Designing a nanobody against a Hymenobacter ATP-grasp domain-containing protein

The target is an ATP-grasp domain-containing protein from Hymenobacter, possibly just one domain of it: MPDELLFVRQYVPLTADSERRFFVVAGTAYGAEKTSLPTALQPVLDALKPRLFYSLDVALTQAGVPVVVEVGDGQVSDLKEWTLVDFGASVLRSLAAVT

The starting nanobody, numbered sequentially along its chain, is: EVQLVESGGGVVQPGGSLRLSCAASGSTFSTNILAWYRQAPGKQRELVALILPGDNSDSADSVKGRFTISRVNAKDTVYLQMNSLRPEDTALYYCYMLEIDYRGPRPYWGQGTLVTVSS

Structure prediction before any mutation:
Amino acid sequence: MPDELLFVRQYVPLTADSERRFFVVAGTAYGAEKTSLPTALQPVLDALKPRLFYSLDVALTQAGVPVVVEVGDGQVSDLKEWTLVDFGASVLRSLAAVT
Amino acid sequence: EVQLVESGGGVVQPGGSLRLSCAASGSTFSTNILAWYRQAPGKQRELVALILPGDNSDSADSVKGRFTISRVNAKDTVYLQMNSLRPEDTALYYCYMLEIDYRGPRPYWGQGTLVTVSS
């Protein structure tokens, strides 16, 4: 983990239980229960565009501003708030379509 | 080279049972996600069941209680037990395997096995 992520968490108070995991497939972000990635985070997707598959953990500041708290390698063994069926119906299906 | 070979499809009467098998080769099976999808004529391919490494599994609401996914890592094989079959279960059933490692995701599809439920 880069040290910058640690310092961001220390200086920006987050809203408890607001963290959500998004999976990004070929530039398209998927949230559990069809939740959309906040549009303010589009620059993060643009910066990571060469990566075919990854995860973003997004939380809200206490002012309601979305921030990325982690960029993951898409470890699917920890789906966080996702159900298996929702993940299979959206993320896995999308991965199959881009190969 | 990774290959997925489905078997076990056929014609069965309503209320009957079938067991689908999908044998994988060319992959480290135990660390992969396995799933079954199906596609009826004129419909979109839909998830039927999914199983993670470590055997956490679930089935789609439309088949929950009737279809169960399982895997036997020693045989590199994933199964779909289909009970209480209905005419609306008629479809091509596809095995799906997802490998993820440091080079990214690599999904694979089988060719499909046909299940026909009719009297």
């Amino acid at each position: 983990m880069p040290d910058e992520l640690l310092f961001v968490r220390q200086y920006v108070p987050l809203t408890a239980d607001s963290e959500r995991r998004f999976f990004v497939v070929a530039g398209t972000a998927y949230g559990a229960e069809k939740t959309s990635l906040p549009t303010a985070l589009q620059p993060v997707l643009d910066a990571l565009k060469p990566r075919l598959f990854y995860s973003l953990d997004v939380a809200l500041t206490q002012a309601g501003v979305p921030v990325v708290v982690e960029v993951g390698d898409g470890q699917v063994s920890d789906l966080k708030e996702w159900t298996l069926v929702d993940f299979g119906a959206s993320v896995l299906r999308s991965l199959a379509a881009v190969t | 080279e990774v290959q997925l070979v489905e078997s076990g499809g056929g014609v069965v009467q309503p209320g009957g049972s079938l067991r689908l098998s999908c044998a994988a080769s060319g992959s480290t099976f135990s660390t992969n996600i396995l799933a079954w999808y199906r596609q009826a004529p004129g419909k979109q391919r839909e998830l039927v069941a999914l199983i993670l490494p470590g055997d956490n599994s679930d089935s789609a609401d439309s088949v929950k209680g009737r279809f169960t996914i399982s895997r036997v890592n020693a045989k590199d094989t994933v199964y779909l037990q289909m009970n209480s079959l209905r005419p609306e279960d008629t479809a091509l059933y596809y095995c799906y395997m997802l490998e993820i490692d440091y080079r990214g995701p690599r999904p694979y599809w089988g060719q499909g096995t046909l299940v026909t439920v009719s009297s």

All structures and binding effects described here are computed, and it would take experiments to confirm them.

What happens when the nanobody's isoleucine 33 goes to leucine, leucine 50 to isoleucine and tyrosine 96 to arginine? The design ranks worse than its parent, the best design so far, and has no reliable binding pose. In the parent, Ile33 in CDR1, Leu50 in CDR2 and Tyr96 in CDR3 all converge on Leu92, in a helical stretch of the target. Reshaping its partners and adding a charge may disturb that hydrophobic cluster, but no single mutation can be blamed.

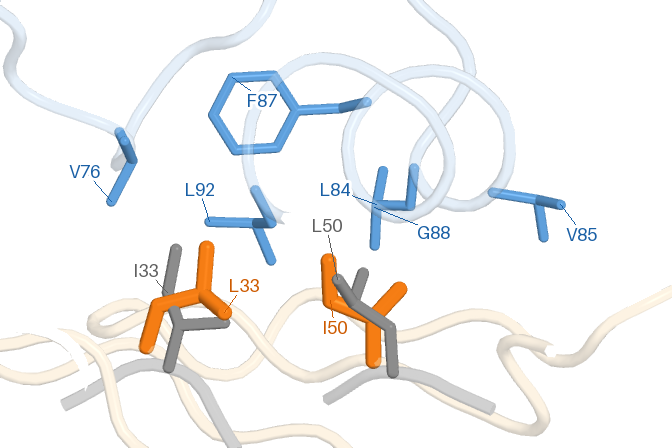
Leucine 50 to isoleucine and isoleucine 33 to leucine near target Val76, Leu84, Phe87 and Leu92, with old side chains gray, new ones orange and target residues blue. The close-ups each come from a single predicted structure, whose polar contacts are dashed; a bond that most other predictions lack is treated as absent in the text.

How does the nanobody respond to asparagine 56 to tyrosine, serine 59 to asparagine and proline 107 to isoleucine? The combination is predicted to be harmful. In the parent, CDR2's Asn56 rests against target Leu84 and Ser59 grazes target Val85, while CDR3's Pro107 meets target Ala96 and Thr99. The mutant cannot be placed with confidence, so the cause stays open.

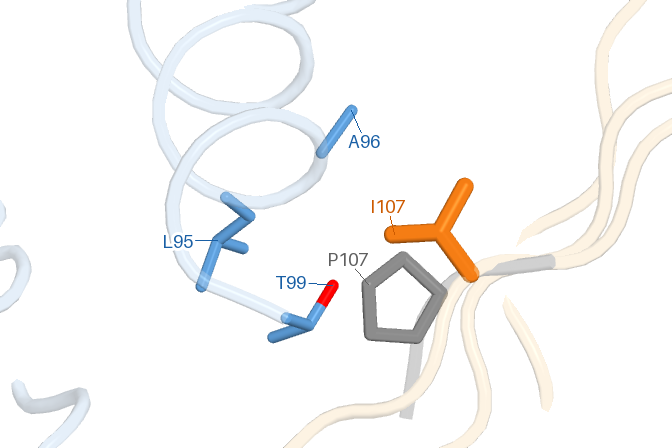
Proline 107 to isoleucine beside target Leu95, Ala96 and Thr99.

What about aspartate 58 to threonine on its own? Predicted affinity falls. Asp58, in CDR2, lies against target Leu84 and Val85, and with threonine the complex no longer settles into a dependable arrangement. Shedding a charge beside hydrophobic residues might seem attractive, so the contacts do not explain this result.

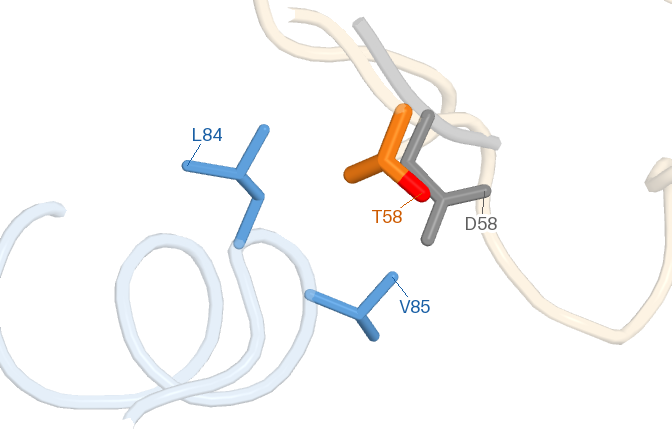
Aspartate 58 to threonine beside target Leu84 and Val85.

What does proline 107 to threonine do in CDR3? Predicted affinity rises sharply, and this design becomes the parent. Proline sat against target Ala96 and Thr99. Threonine keeps Ala96, reaches Leu95 and forms a hydrogen bond with Thr99. With both a methyl group and a hydroxyl, it plausibly suits a spot where the target's nonpolar helix gives way to a polar end residue.

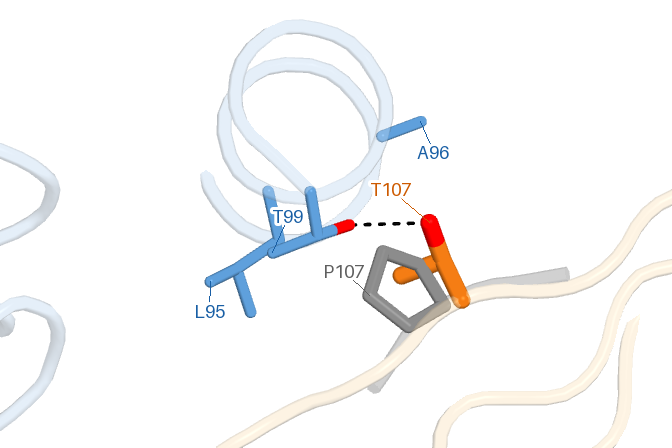
Proline 107 to threonine beside target Leu95, Ala96 and Thr99.

How do isoleucine 33 to valine, asparagine 56 to arginine and threonine 107 to proline fare together? They are computed to be unfavorable. The shorter Val33 holds target Val76 but lets go of Phe87 and Leu92, while Arg56 meets target Leu84 as asparagine did. Pro107 gives up target Leu95 and the hydrogen bond to Thr99, and the nanobody's Pro105 loses target Leu52. Undoing the previous step probably contributes, though the other mutations may too.

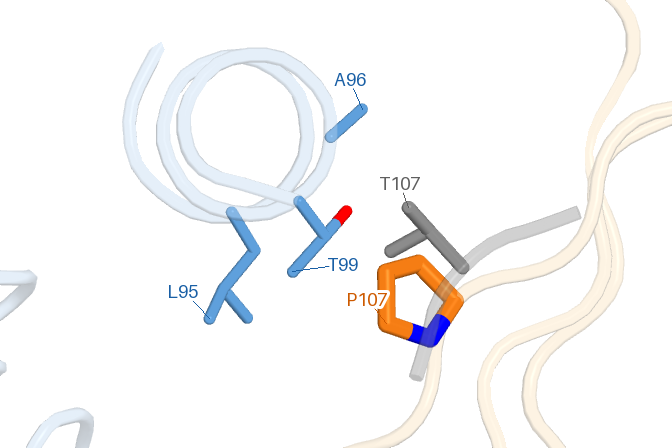
Threonine 107 to proline beside target Leu95, Ala96 and Thr99.

What is the effect of leucine 50 to tryptophan? It is predicted to be strongly deleterious. The parent's Leu50 nestles against target Leu84, whereas the mutant yields no trustworthy pose. The large, rigid indole ring may simply not fit between CDR2 and the target helix.

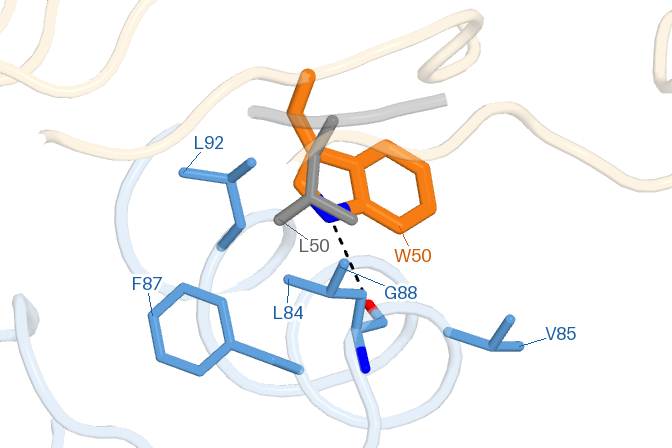
Leucine 50 to tryptophan near target Leu84, Val85, Phe87, Gly88 and Leu92.

How does leucine 52 to methionine in the nanobody's CDR2 turn out? It ranks better and is carried forward. Methionine touches the same target residues as leucine, Leu79 and Leu84, while the nanobody's Ile33 loses target Phe87. These contacts do not account for the gain, although a flexible, unbranched side chain may settle more comfortably on this hydrophobic patch.

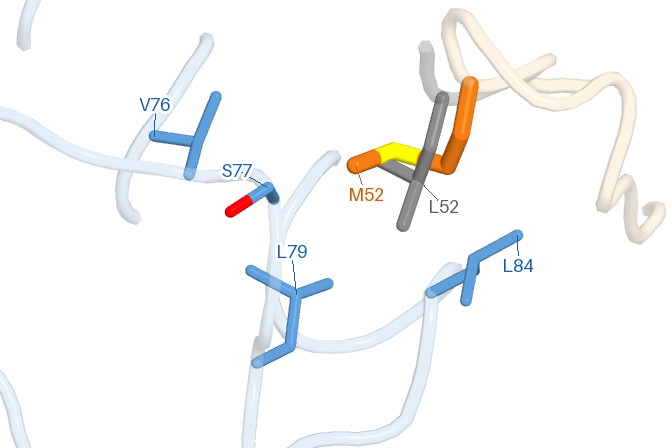
Nanobody leucine 52 to methionine near target Val76, Ser77, Leu79 and Leu84.

What comes of proline 105 to asparagine in CDR3? Predicted affinity falls steeply. Pro105 contacts target Leu52, Phe53, Leu95 and Thr99, and asparagine retains only Phe53. The nanobody's Leu50 also loses target Leu92, and its Ile100 loses target Phe53. Its Leu47, Tyr96 and Leu98 pick up target Ala89, Ala96 and Leu92 respectively, apparently without compensating. A polar amide seems a poor substitute for a ring that fills a largely nonpolar site and stiffens the loop.

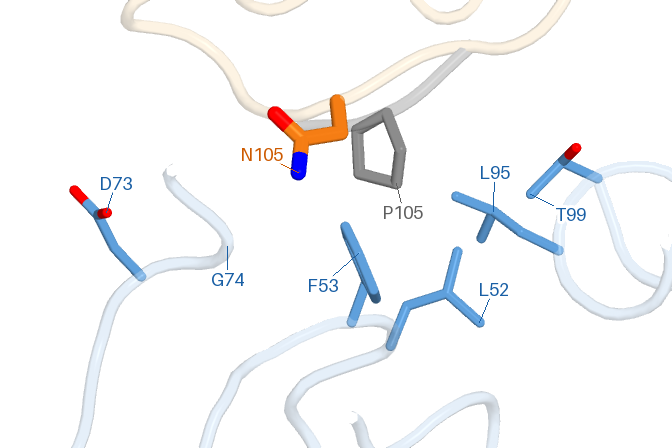
Proline 105 to asparagine near target Leu52, Phe53, Leu95 and Thr99.

Where does the nanobody's tyrosine 96 to phenylalanine leave the design? The mutation is predicted to be neutral, and the parent stays. Removing the hydroxyl removes a hydrogen bond to the backbone of target Leu92. The ring still lies against that residue and adds target Ala96, while the nanobody's Leu98 gains contact with Leu92. The hydrogen bond therefore looks dispensable, or is offset by the extra nonpolar contact.

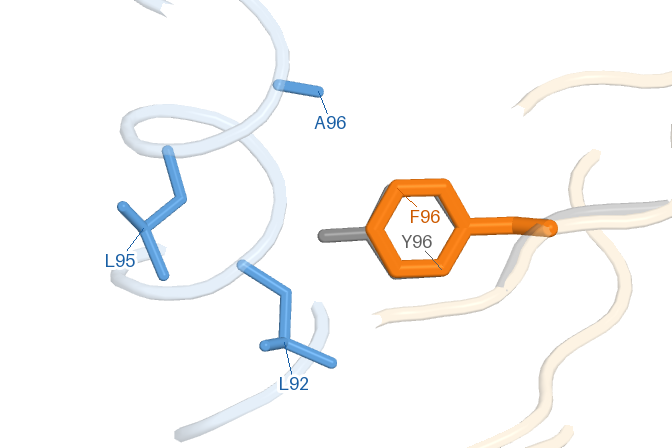
Tyrosine 96 to phenylalanine beside target Leu92, Leu95 and Ala96.

What follows from proline 105 to glycine? The design ranks far worse. Where proline met target Leu52, Phe53, Leu95 and Thr99, glycine only brushes Leu52 and Thr99. It has no side chain to fill the site and likely loosens CDR3. As with asparagine, both lost hydrophobic surface and lost rigidity could be responsible.

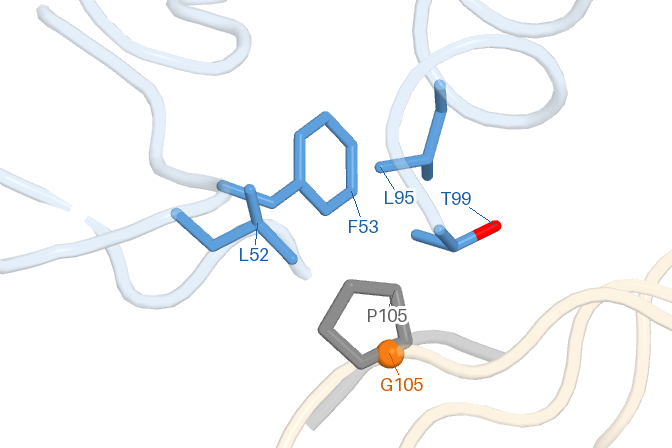
Proline 105 to glycine near target Leu52, Phe53, Leu95 and Thr99.

And the nanobody's tyrosine 96 to lysine? This is computed to be highly unfavorable, with no convincing bound arrangement. Tyrosine lay against target Leu92 and hydrogen-bonded to its backbone. Since phenylalanine is tolerated, the likely trouble is trading an aromatic ring for a flexible, positively charged chain on a hydrophobic helix face, near the target's own positive Arg93.

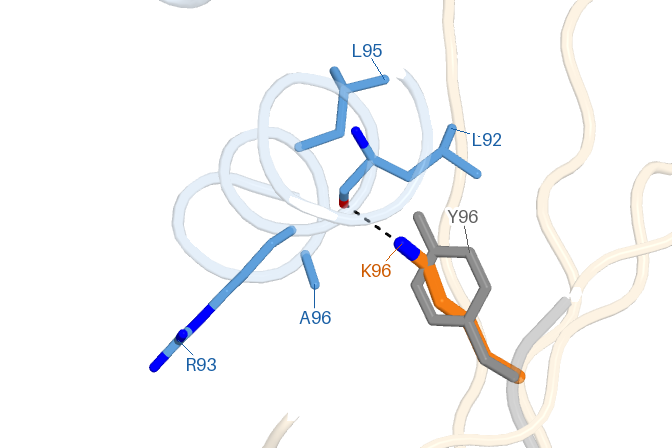
Tyrosine 96 to lysine near target Leu92, Arg93, Leu95 and Ala96.

How does the design take leucine 50 to asparagine? Predicted affinity falls. In the current parent, Leu50 spans target Leu84 and Leu92. Asparagine stays beside Leu84 and even hydrogen-bonds to its backbone, but loses Leu92. Taken with the tryptophan result, this suggests the position needs a side chain that is both hydrophobic and moderate in size.

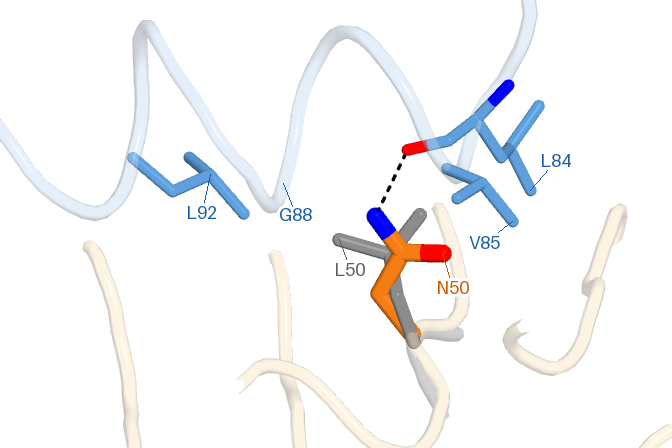
Leucine 50 to asparagine near target Leu84, Val85, Gly88 and Leu92.

What if CDR3 receives isoleucine 100 to tyrosine, arginine 106 to tyrosine and threonine 107 to lysine? The set is predicted to be very harmful. Position 100 leaves target Phe53 and Val76 for Asp73, Gly74 and Gln75, hydrogen-bonding to the Asp73 backbone. Tyr106 loses arginine's faint touch on target Thr99. Lys107 keeps target Leu95 and Ala96, but its hydrogen bond goes to the Val98 backbone in place of Thr99.

Elsewhere, the nanobody's Tyr96 gains target Ala96 but loses its bond to Leu92, Leu50 loses target Leu92, and Pro105 loses target Leu52. The new polar contacts seem not to repay the lost hydrophobic ones, though each mutation's share is unknown.

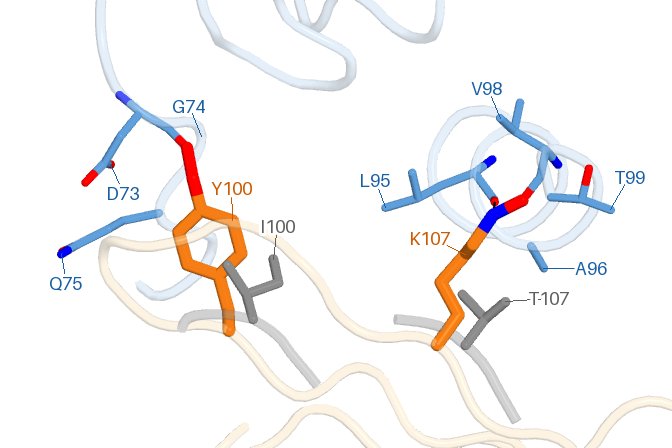
Threonine 107 to lysine and isoleucine 100 to tyrosine near target Asp73, Gly74, Gln75, Leu95, Ala96, Val98 and Thr99.

What does threonine 107 to asparagine do alone? It ranks far below the parent. Asparagine preserves the hydrogen bond to target Thr99 and adds bonds to the backbone of Leu95 and Ala96, but no longer nestles against Leu95. The nanobody's Arg45 and Tyr96 lose their hydrogen bonds to target Arg93 and Leu92, and Leu50 loses target Leu92, although Tyr96 and Leu98 gain contact with target Ala96 and Leu92. The local bonds may pull the wider interface out of position, so threonine's advantage probably involves its shape as well as its hydroxyl.

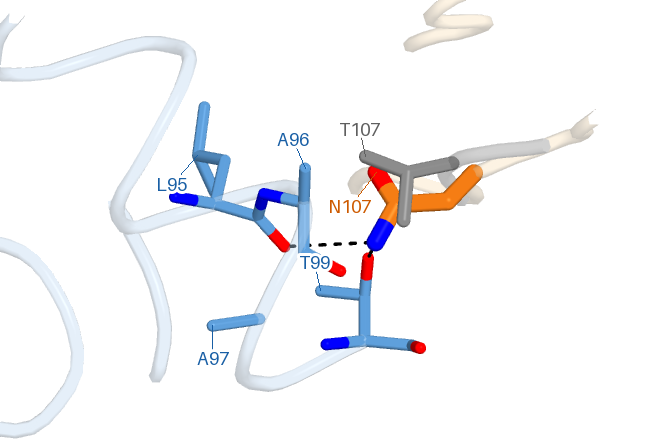
Threonine 107 to asparagine beside target Leu95, Ala96, Ala97 and Thr99.

How does serine 59 to phenylalanine play out in CDR2? It is predicted to be deleterious. The ring only skims target Val85, just as serine did, while the nanobody's Leu50 loses target Leu92 and its Asn56 loses target Leu84. The added bulk finds no new partner and may nudge CDR2 out of place.

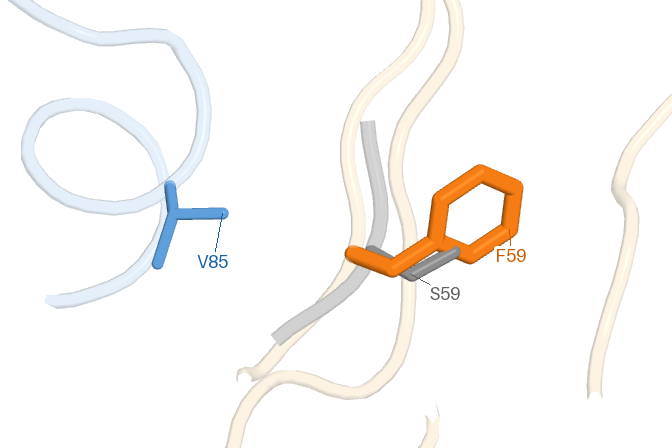
Serine 59 to phenylalanine beside target Val85.

What results from the nanobody's methionine 52 to lysine, leucine 98 to alanine and threonine 107 to proline? Predicted affinity falls a long way, and the binding pose becomes uncertain. In the parent, Met52 covers target Leu79 and Leu84, Leu98 touches target Leu95, and Thr107 bonds to target Thr99. A charge on the hydrophobic patch and the loss of threonine are plausible causes, but this step cannot separate the mutations.

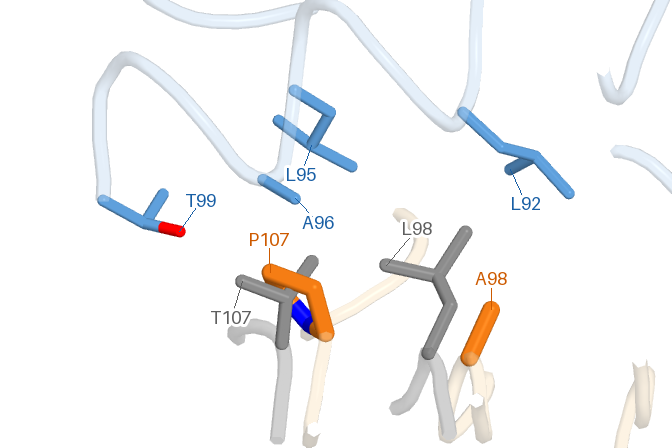
Threonine 107 to proline and leucine 98 to alanine near target Leu92, Leu95, Ala96 and Thr99.

How do serine 59 to phenylalanine, tyrosine 96 to histidine and proline 105 to serine combine? They are computed to be strongly unfavorable, leaving no well-defined complex. The parent's Ser59 is marginal beside target Val85, but Tyr96 holds target Leu92 and Pro105 fills the site by target Phe53 and Leu95. The result agrees with earlier losses from Phe59 and from replacing Pro105, and says little about histidine itself.

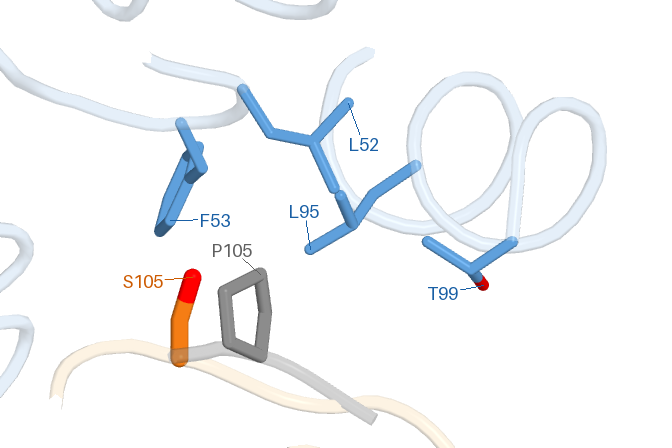
Proline 105 to serine near target Leu52, Phe53, Leu95 and Thr99.

What happens with threonine 28 to asparagine, asparagine 56 to aspartate and leucine 98 to alanine? Together they are predicted to be beneficial, and all are kept. Position 28 in CDR1 has no lasting target contact before or after. Asp56 touches target Leu84 more lightly than asparagine did, and Ala98 gives up target Leu95 and just grazes Leu92. Meanwhile the nanobody's Leu47 gains target Ala89 and its Tyr96 gains target Ala96. Trimming a side chain may let the helix sit closer, but the contacts give no clear explanation and no mutation can be credited alone.

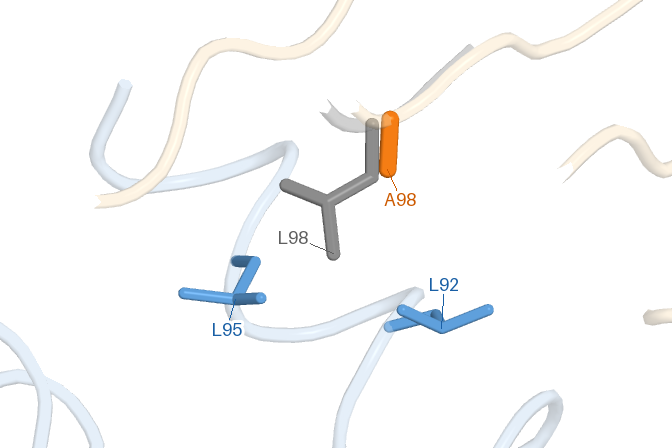
Leucine 98 to alanine near target Leu92 and Leu95.

This design is the best overall. It carries Asn28, Met52, Asp56, Ala98 and Thr107, ranks far better than the start and has a confidently predicted interface. Its sequence is: EVQLVESGGGVVQPGGSLRLSCAASGSNFSTNILAWYRQAPGKQRELVALIMPGDDSDSADSVKGRFTISRVNAKDTVYLQMNSLRPEDTALYYCYMAEIDYRGPRTYWGQGTLVTVSS

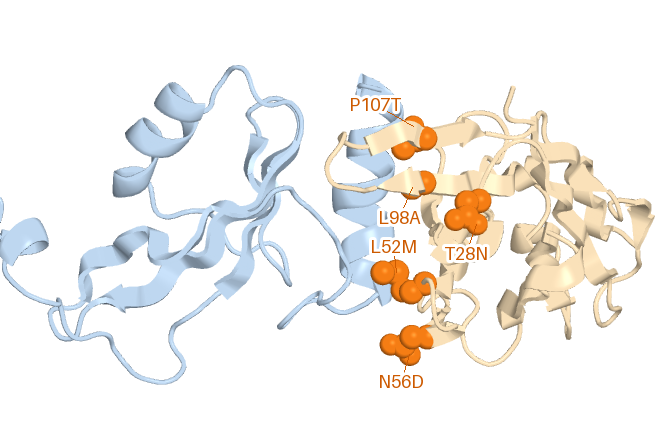
The whole final complex, with the target pale blue, the nanobody pale orange and the side chains that differ from the start as orange spheres.

What, then, does this target want from a binder? The predictions favor a close, mostly hydrophobic fit along its helical surface from Leu84 to Ala96. On the nanobody, they favor leucine at 50 against target Leu84 and Leu92, methionine at 52 by target Val76 and Leu84, and tyrosine or phenylalanine at 96 over target Leu92 and Ala96. Proline suits 105, beside target Phe53 and Leu95. Threonine at 107 gives the clearest predicted gain, combining nonpolar contact with a hydrogen bond to target Thr99.

The nanobody's Asp58 is worth keeping, and its Ile33 and Ile100 add hydrophobic contact, though neither was changed alone. Framework residues Tyr37, Arg45, Leu47 and Trp109 also hold the target's helical surface, but were never varied.

The predictions argue against large aromatics at nanobody positions 50 and 59, asparagine at 50 or 107, lysine at 96 and replacing Pro105. Above all, they discourage giving up a snug hydrophobic contact for an extra hydrogen bond.